# Side-chain changes in a nanobody against a DsrE/DsrF-like protein

The starting design was a 117-residue nanobody (VHH), modelled against a bacterial protein of the DsrE/DsrF-like family. All structures and outcomes described here came from computational prediction and may not reflect real binding.

Target sequence: MTTKPKDGVFIHVSRGAESAQRVLMALTLAEKMSENKDVLLFFDIKGVEVPLKDAESIELKSFESSQTLLTRLIEKGVSICICPMCLKAADLTPESLLPGVRLAEKEAFFEFTQGRILSLDY

Starting nanobody: EVQLVESGGGLVQPGRSLTLSCAASGFTSDIDYMGWYRQAPGKQRELVAAIVRESPTYADSVKGRFTISRDNAKNSIYLQMNSLRPEDTALYYCAAKDTASNYRLYWGQGTQVTVSS

Backbone model:
Amino acid sequence: MTTKPKDGVFIHVSRGAESAQRVLMALTLAEKMSENKDVLLFFDIKGVEVPLKDAESIELKSFESSQTLLTRLIEKGVSICICPMCLKAADLTPESLLPGVRLAEKEAFFEFTQGRILSLDY
Amino acid sequence: EVQLVESGGGLVQPGRSLTLSCAASGFTSDIDYMGWYRQAPGKQRELVAAIVRESPTYADSVKGRFTISRDNAKNSIYLQMNSLRPEDTALYYCAAKDTASNYRLYWGQGTQVTVSS
Repeated sequence: MTTKPKDGVFIHVSRGAESAQRVLMALTLAEKMSENKDVLLFFDIKGVEVPLKDAESIELKSFESSQTLLTRLIEKGVSICICPMCLKAADLTPESLLPGVRLAEKEAFFEFTQGRILSLDY
Repeated sequence: EVQLVESGGGLVQPGRSLTLSCAASGFTSDIDYMGWYRQAPGKQRELVAAIVRESPTYADSVKGRFTISRDNAKNSIYLQMNSLRPEDTALYYCAAKDTASNYRLYWGQGTQVTVSS
């Protein structure tokens, strides 16, 4: 039993394609930080439009696309969760999510945020 | 206590095969991610293969040669490595997380694979 978890990185994304560079920077940093840290990506508000099966890939010069970044994050087991209320408000269901993306759960969220957490908001 | 235990590594000649196993214990819910990573000396750890829920995925460098599989009843994952090359030499790690997780990935200790004449 571990009484002190590893330091974690919490990356919050409330923006979608209308703020392409913010989204892509958040995804890029999540991947880089996941090399040595536990990373949790959390999408709410307009961000719920990003980690969907049918979402258009977000493109910007000098960045890898959101589709490429999300695919690699999921394959690496980086935890990606989405606000259930915001998903519902957008008339979407969990079946709309990329495989590997989960609904945010209160207790798991509290468990992640124990210990020292770097919080980054985009 | 969550434990991941890798086994099956060893020294083999190029062109031969090995099967790696990873046994998971101590998870309190279903495992929905399991993966194999490897790290060669002086290089970054890289993903080799993973099962995301039920779907396998592979790094380009191992496609067609390696096959990942799992036994859900035993919470075990296997990596069949065929046509091994010297470039596959590395410490191979198992990683997993479950559905009721604290969003954190658990790691094993690693098993060494050495491909040499």

Residues are numbered sequentially along each chain, without an antibody numbering scheme.

The nanobody used all three binding loops (CDRs) and part of its framework. Its Tyr33, Tyr37, Leu47, Val52 and Thr57 gathered around a target helix end, Ile74 to Lys76, while its Asp32 paired with target Arg102. In CDR3, Lys97 bonded to target Gly77 and Ser79, Tyr103 lay against a largely nonpolar patch of strand and helix, and Arg104 reached target Asp38. Each candidate was made from, and compared with, the best design so far, called the working design.

## CDR1 and CDR3 across the target surface

Tyr33→Gln, in CDR1, was predicted to destabilize the complex greatly. Tyrosine had rested against target Glu75, Lys76 and Gly77 and hydrogen-bonded to the Glu75 backbone. The glutamine variant could not be placed reliably, so its contacts were unknown. Glutamine can also form hydrogen bonds, which suggested that the ring's broad surface and reach mattered.

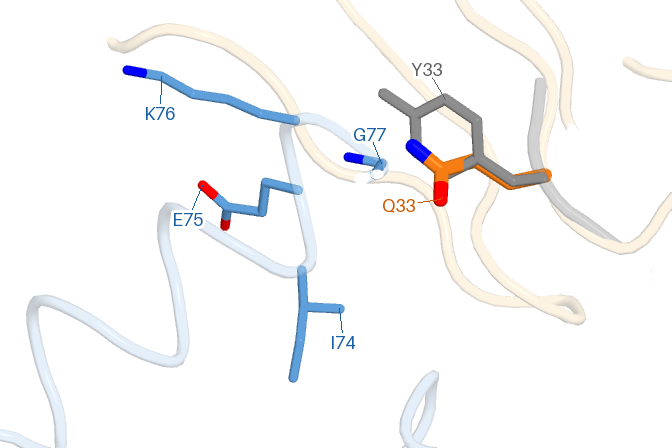
Tyr33→Gln laid onto the earlier pose, with the old side chain gray, the new one orange, and target Ile74, Glu75, Lys76 and Gly77 blue. Each close-up shows one of several predicted models, with close polar atoms joined by dashes; a bond that most other predictions lack is treated as absent in the text.

Thr99→Ser, in CDR3, came out about level in the prediction. Threonine had only grazed target Arg102 and Glu105, and serine still grazed Arg102. The missing methyl group apparently contributed little, and the working design kept threonine.

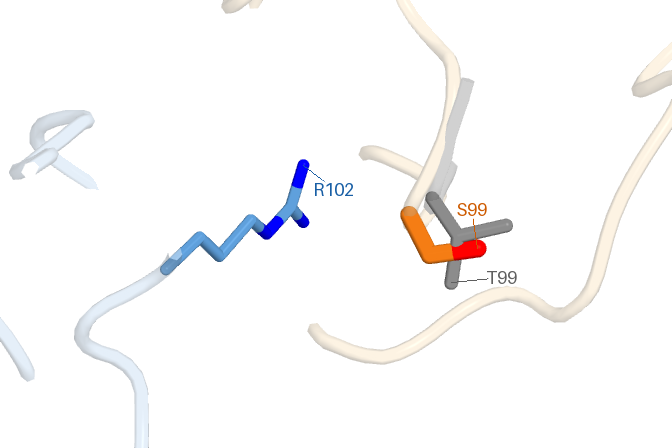
Thr99→Ser beside target Arg102.

With Asp32→Glu, in CDR1, the modelled interaction hardly changed. Both acids formed a salt bridge with target Arg102, so the pairing seemed to tolerate a longer side chain. Aspartate stayed.

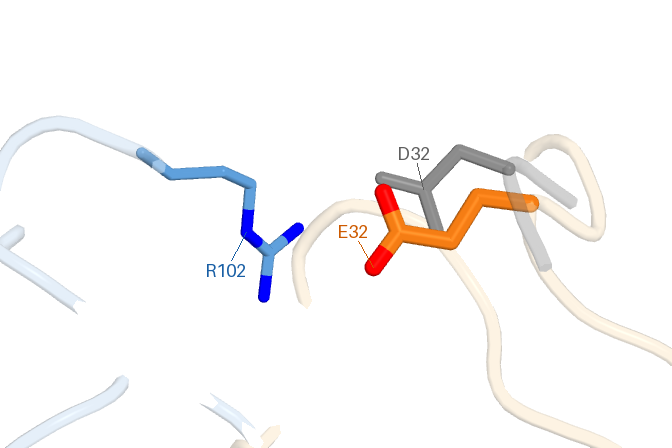
Asp32→Glu beside target Arg102.

Arg104→Gly, in CDR3, underperformed badly in silico. Arginine had formed a salt bridge with target Asp38, pressed against Asp38 and Phe112, and hydrogen-bonded to the backbones of Lys6 and Phe112. Glycine, which has no side chain, merely brushed Asp38 and Ser79. The neighbouring binder residue Tyr103 also lost its packing against Phe112.

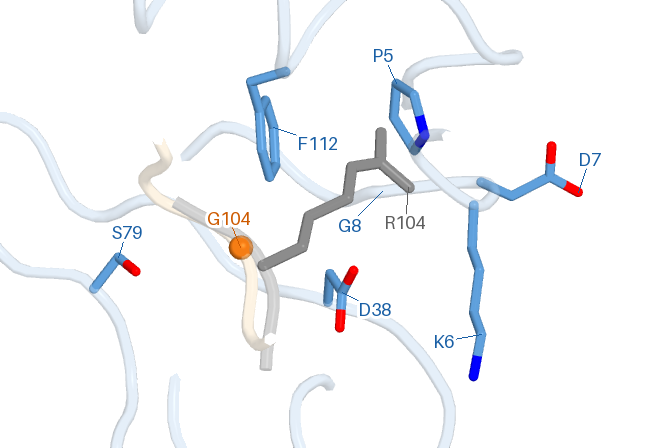
Arg104→Gly among target residues including Lys6, Asp38, Ser79 and Phe112.

The Asp32→Trp candidate was expected to be a much weaker binder. The CDR1 salt bridge to target Arg102 gave way to packing against Gly100. Since glutamate had been tolerated, negative charge appeared to be worth more here than a large aromatic surface.

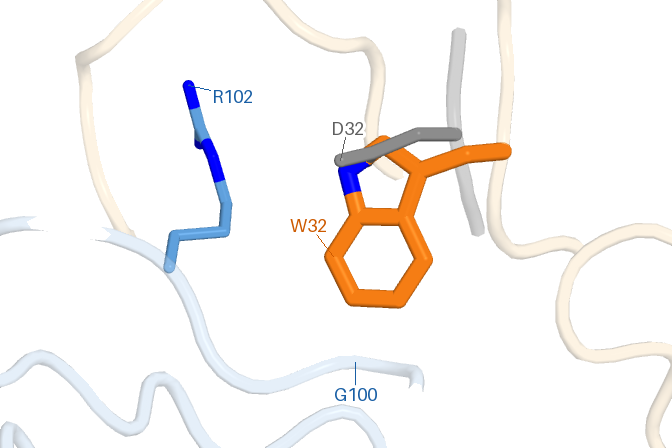
Asp32→Trp near target Gly100 and Arg102.

## CDR2 and the edge of CDR3

Arg53→Asp, in CDR2, was predicted to stabilize the complex. Arginine had made only glancing contact with target Gly100, Val101 and Arg102, placing one positive side chain near another. Aspartate instead formed a salt bridge with Arg102, so reversing the charge probably turned an unhelpful neighbour into an attractive one. The mutation entered the working design.

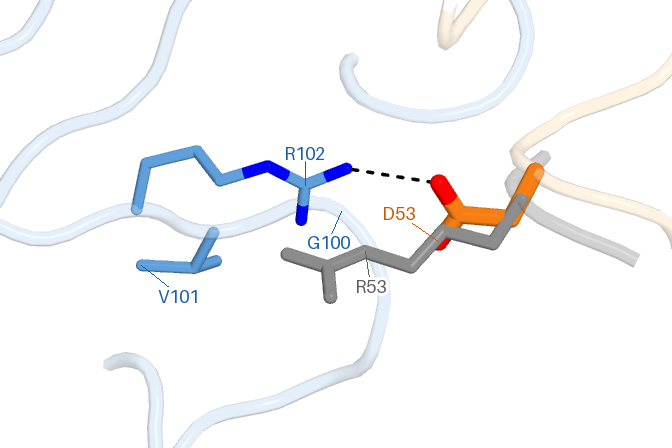
Arg53→Asp beside target Gly100, Val101 and Arg102.

Next door, Val52→Tyr came out far behind in the prediction. Valine had packed against target Ile74, whereas tyrosine lay against Gly100 and hydrogen-bonded to its backbone. Elsewhere, binder Thr57 lost its hydrogen bond to target Glu75, and binder Arg104 lost a bond it had by then made to the target Gln114 backbone. The bulky ring may have gained its contacts by shifting the wider interface.

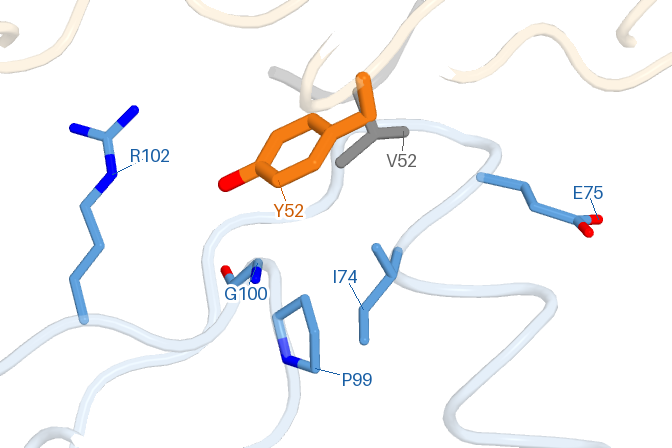
Val52→Tyr with target Ile74, Glu75, Pro99, Gly100 and Arg102.

Ser101→Thr, in CDR3, outperformed the working design in silico. Serine had scarcely reached target Ala108 and Glu111, while threonine packed against Glu107 in the same helical stretch. Its extra methyl group plausibly filled space that serine left open. Thr101 was carried forward alongside Asp53.

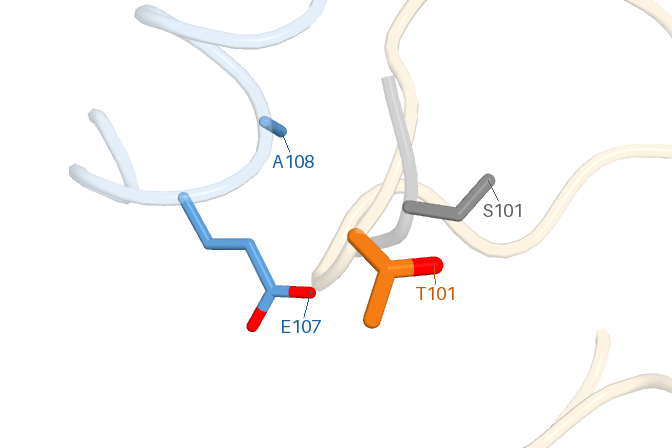
Ser101→Thr beside target Glu107 and Ala108.

Thr57→Val, in CDR2, left the modelled interaction about as strong as before and was not adopted. The similarly shaped valine preserved packing against target Glu75 but could not hydrogen-bond to it. That bond seemed to add little, as can happen when water competes for the same polar groups.

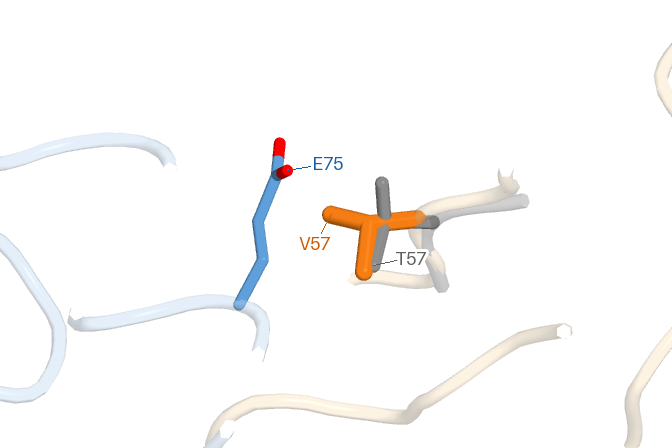
Thr57→Val beside target Glu75.

Val52→Ile was expected to bind about as well as the working design. Isoleucine kept the contact with target Ile74 and extended it to Glu75, with no clear benefit. This CDR2 position appeared to accept modest aliphatic growth, though not a tyrosine ring. Valine remained.

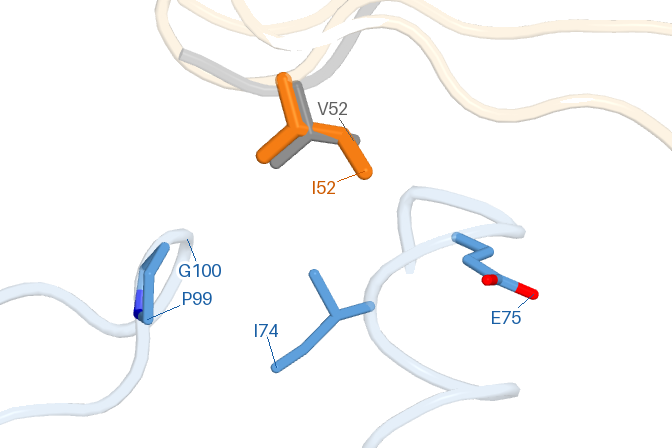
Val52→Ile with target Ile74, Glu75, Pro99 and Gly100.

## The target's helix end and adjoining strand

Lys97→Tyr, in CDR3, made the modelled interaction much weaker. Lysine had donated hydrogen bonds to the target Gly77 backbone and to Ser79. No dependable arrangement emerged for the variant, though a rigid ring might fit poorly where a slender, flexible amine had reached.

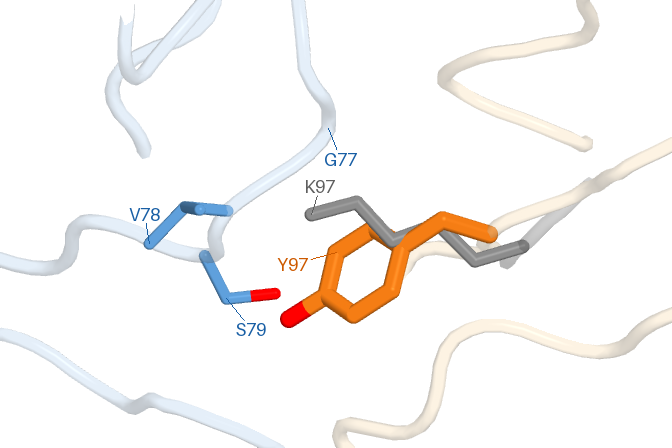
Lys97→Tyr laid onto the earlier pose, with target Gly77, Val78 and Ser79.

Tyr33→Asn fell far behind in the prediction. The variant's position on the target was uncertain, so nothing could be said about what replaced the CDR1 tyrosine's contacts with target Glu75 to Gly77. Together with the glutamine result, this suggested that a small amide could not stand in for the aromatic side chain.

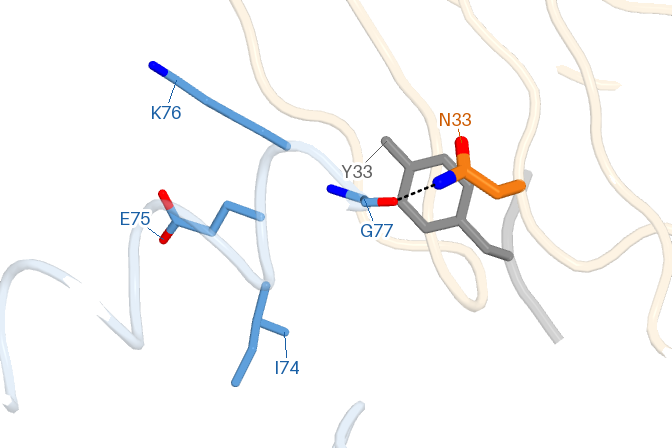
Tyr33→Asn with target Ile74, Glu75, Lys76 and Gly77.

## CDR3 in and around the nonpolar patch

Tyr103→Ile was predicted to destabilize the complex severely. Tyrosine had covered target Leu40, Ser79, Cys81, Ala108, Phe109 and Phe112 and hydrogen-bonded to the Glu105 backbone. Isoleucine retained the main-chain bond to Ser79, but packed only against Leu40, Ala108 and Phe112 and lost the Glu105 bond. Binder Arg104 also lost its bond to target Gln114. A close approach of like charges, binder Arg45 and target Lys6, disappeared too, evidently without making up for the losses.

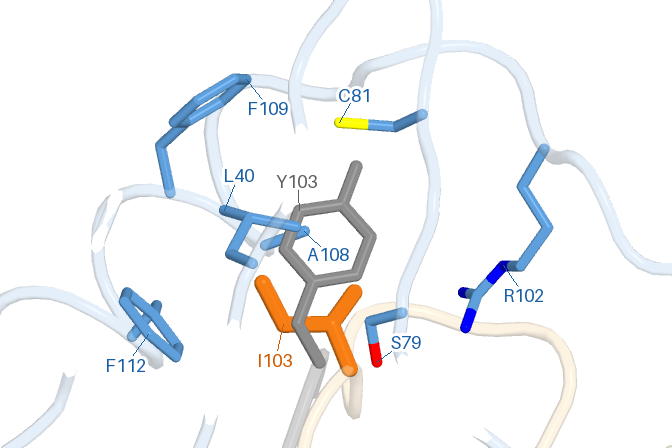
Tyr103→Ile among target residues including Leu40, Cys81, Ala108, Phe109 and Phe112.

Leu105→Asn underperformed by a wide margin in silico. Leucine had only skimmed target Lys76 and Gly77, and the variant gave no trustworthy placement, so the contacts did not explain the result. One possibility was that leucine helped support the shape of CDR3.

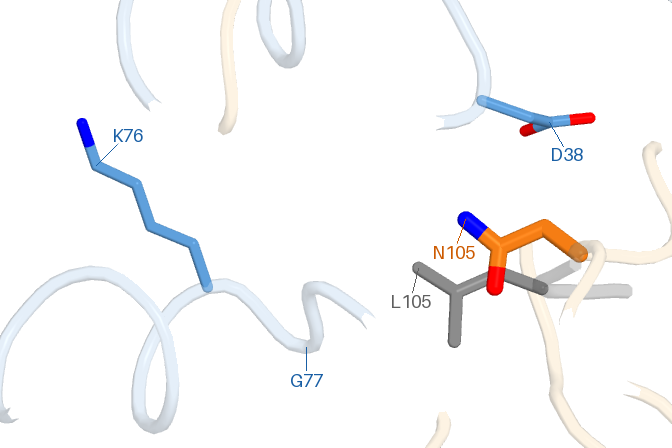
Leu105→Asn near target Asp38, Lys76 and Gly77.

Tyr103→Arg was expected to give a weaker binder. The main-chain bond to target Ser79 survived, but the broad packing shrank to Ala108, and the new positive charge sat near target Arg102. Binder Asn102 gained contact with target Glu111, while binder Thr101 lost its contact with Glu107. Reduced packing and charge repulsion were both plausible causes.

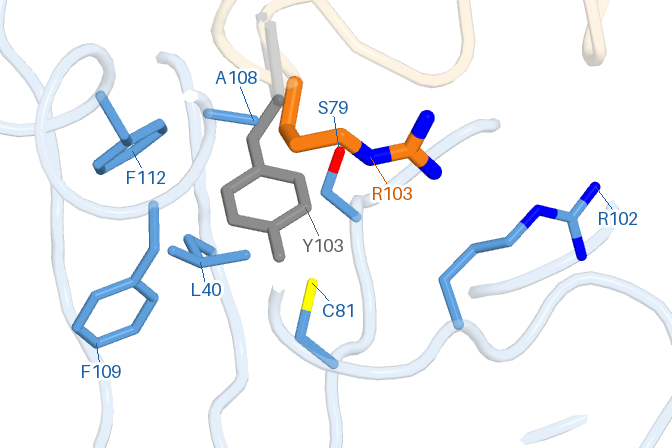
Tyr103→Arg among target residues including Ser79, Arg102 and Ala108.

With Tyr103→Trp, the modelled interaction became far weaker. Tryptophan kept much of the packing and the Ser79 main-chain bond, and it added target Ala104. However, it lost the Phe112 contact and the Glu105 backbone bond, and binder Thr101 no longer packed against target Glu107. The site seemed to favor tyrosine's particular shape and hydroxyl over aromatic bulk alone.

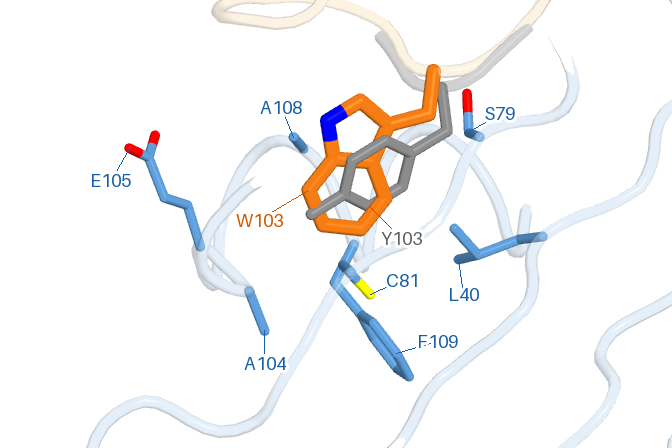
Tyr103→Trp among target residues including Leu40, Ala104, Glu105 and Phe109.

Thr101→Val came out neither ahead nor behind in the prediction. Valine packed against target Glu107 as threonine had, suggesting that the earlier gain over serine came from the branched shape and did not require a hydroxyl. Threonine was retained.

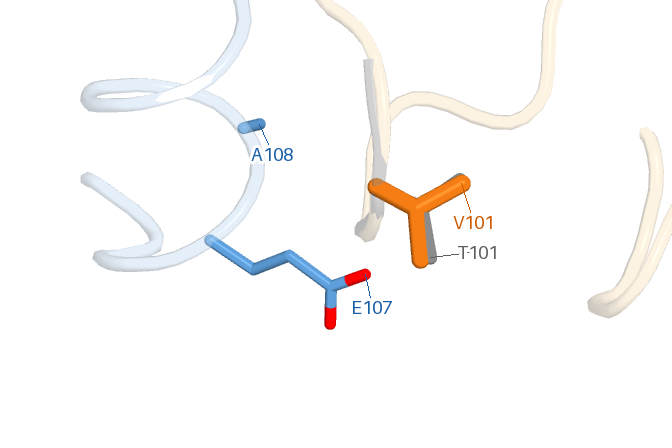
Thr101→Val beside target Glu107 and Ala108.

Arg104→Lys was predicted to destabilize the complex sharply. Lysine still lay against target Asp38 and Phe112, but lost the Asp38 salt bridge and the backbone bonds to Lys6, Phe112 and Gln114. Binder Thr101 also lost contact with target Glu107. Positive charge alone seemed insufficient, probably because arginine's flat guanidinium group can donate hydrogen bonds across a wider span.

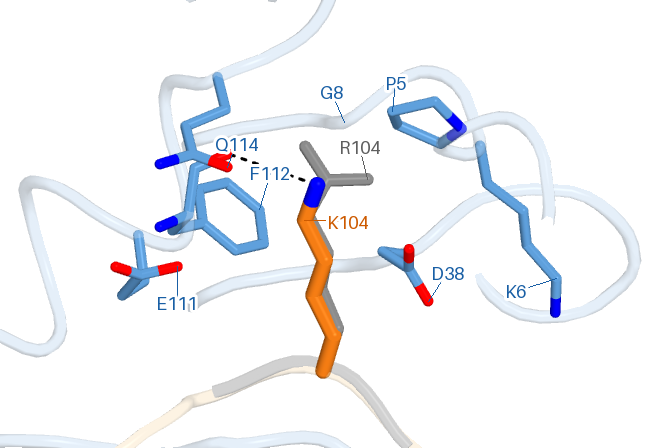
Arg104→Lys among target residues including Lys6, Asp38, Phe112 and Gln114.

Lys97→Asp underperformed heavily in silico. Lysine had bonded to target Gly77 and Ser79, whereas the variant could not be positioned with confidence. Aspartate is short, negatively charged and unable to donate comparable hydrogen bonds. As with tyrosine here, losing the long reach of the amine was a plausible explanation.

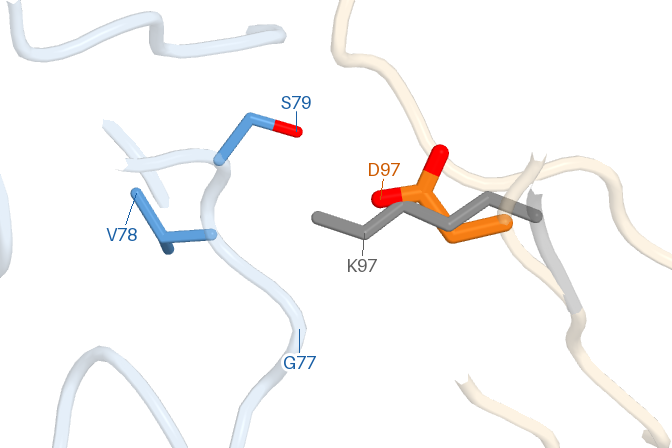
Lys97→Asp laid onto the earlier pose, with target Gly77, Val78 and Ser79.

## The whole interface

The best design was Arg53→Asp + Ser101→Thr. It came out far ahead of the starting nanobody in the prediction, with a confidently modelled interface. Binder Asp32 and Asp53 both paired with target Arg102, Asp53 also hydrogen-bonded to the target Gly100 backbone, and Thr101 rested against target Glu107.

Final nanobody: EVQLVESGGGLVQPGRSLTLSCAASGFTSDIDYMGWYRQAPGKQRELVAAIVDESPTYADSVKGRFTISRDNAKNSIYLQMNSLRPEDTALYYCAAKDTATNYRLYWGQGTQVTVSS

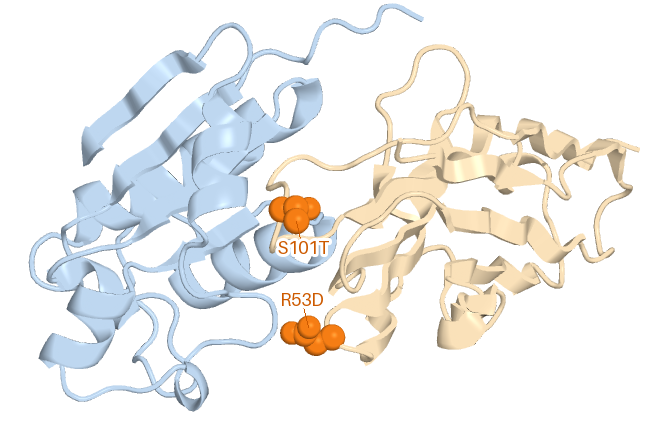
The final complex, with the target pale blue, the binder pale orange, and the side chains from Arg53→Asp + Ser101→Thr as orange spheres.

The predictions favored a binder built around Tyr33 against the target's helix end, Lys97 reaching target Gly77 and Ser79, Tyr103 across the nonpolar patch, and Arg104 joining target Asp38 and nearby backbone groups. Every replacement tried at these positions came out behind, even the conservative ones. Binder Leu105 also appeared worth preserving despite its slight contact.

Around that core, the predictions favored acidic side chains at binder positions 32 and 53, facing target Arg102, and compact branched ones at 52, 57 and 101. Position 99 accepted either threonine or serine. They disfavored large rings at binder positions 32, 52 and 97, positive charge near target Arg102, and substitutions that kept a core residue's general character while giving up its shape and hydrogen bonds.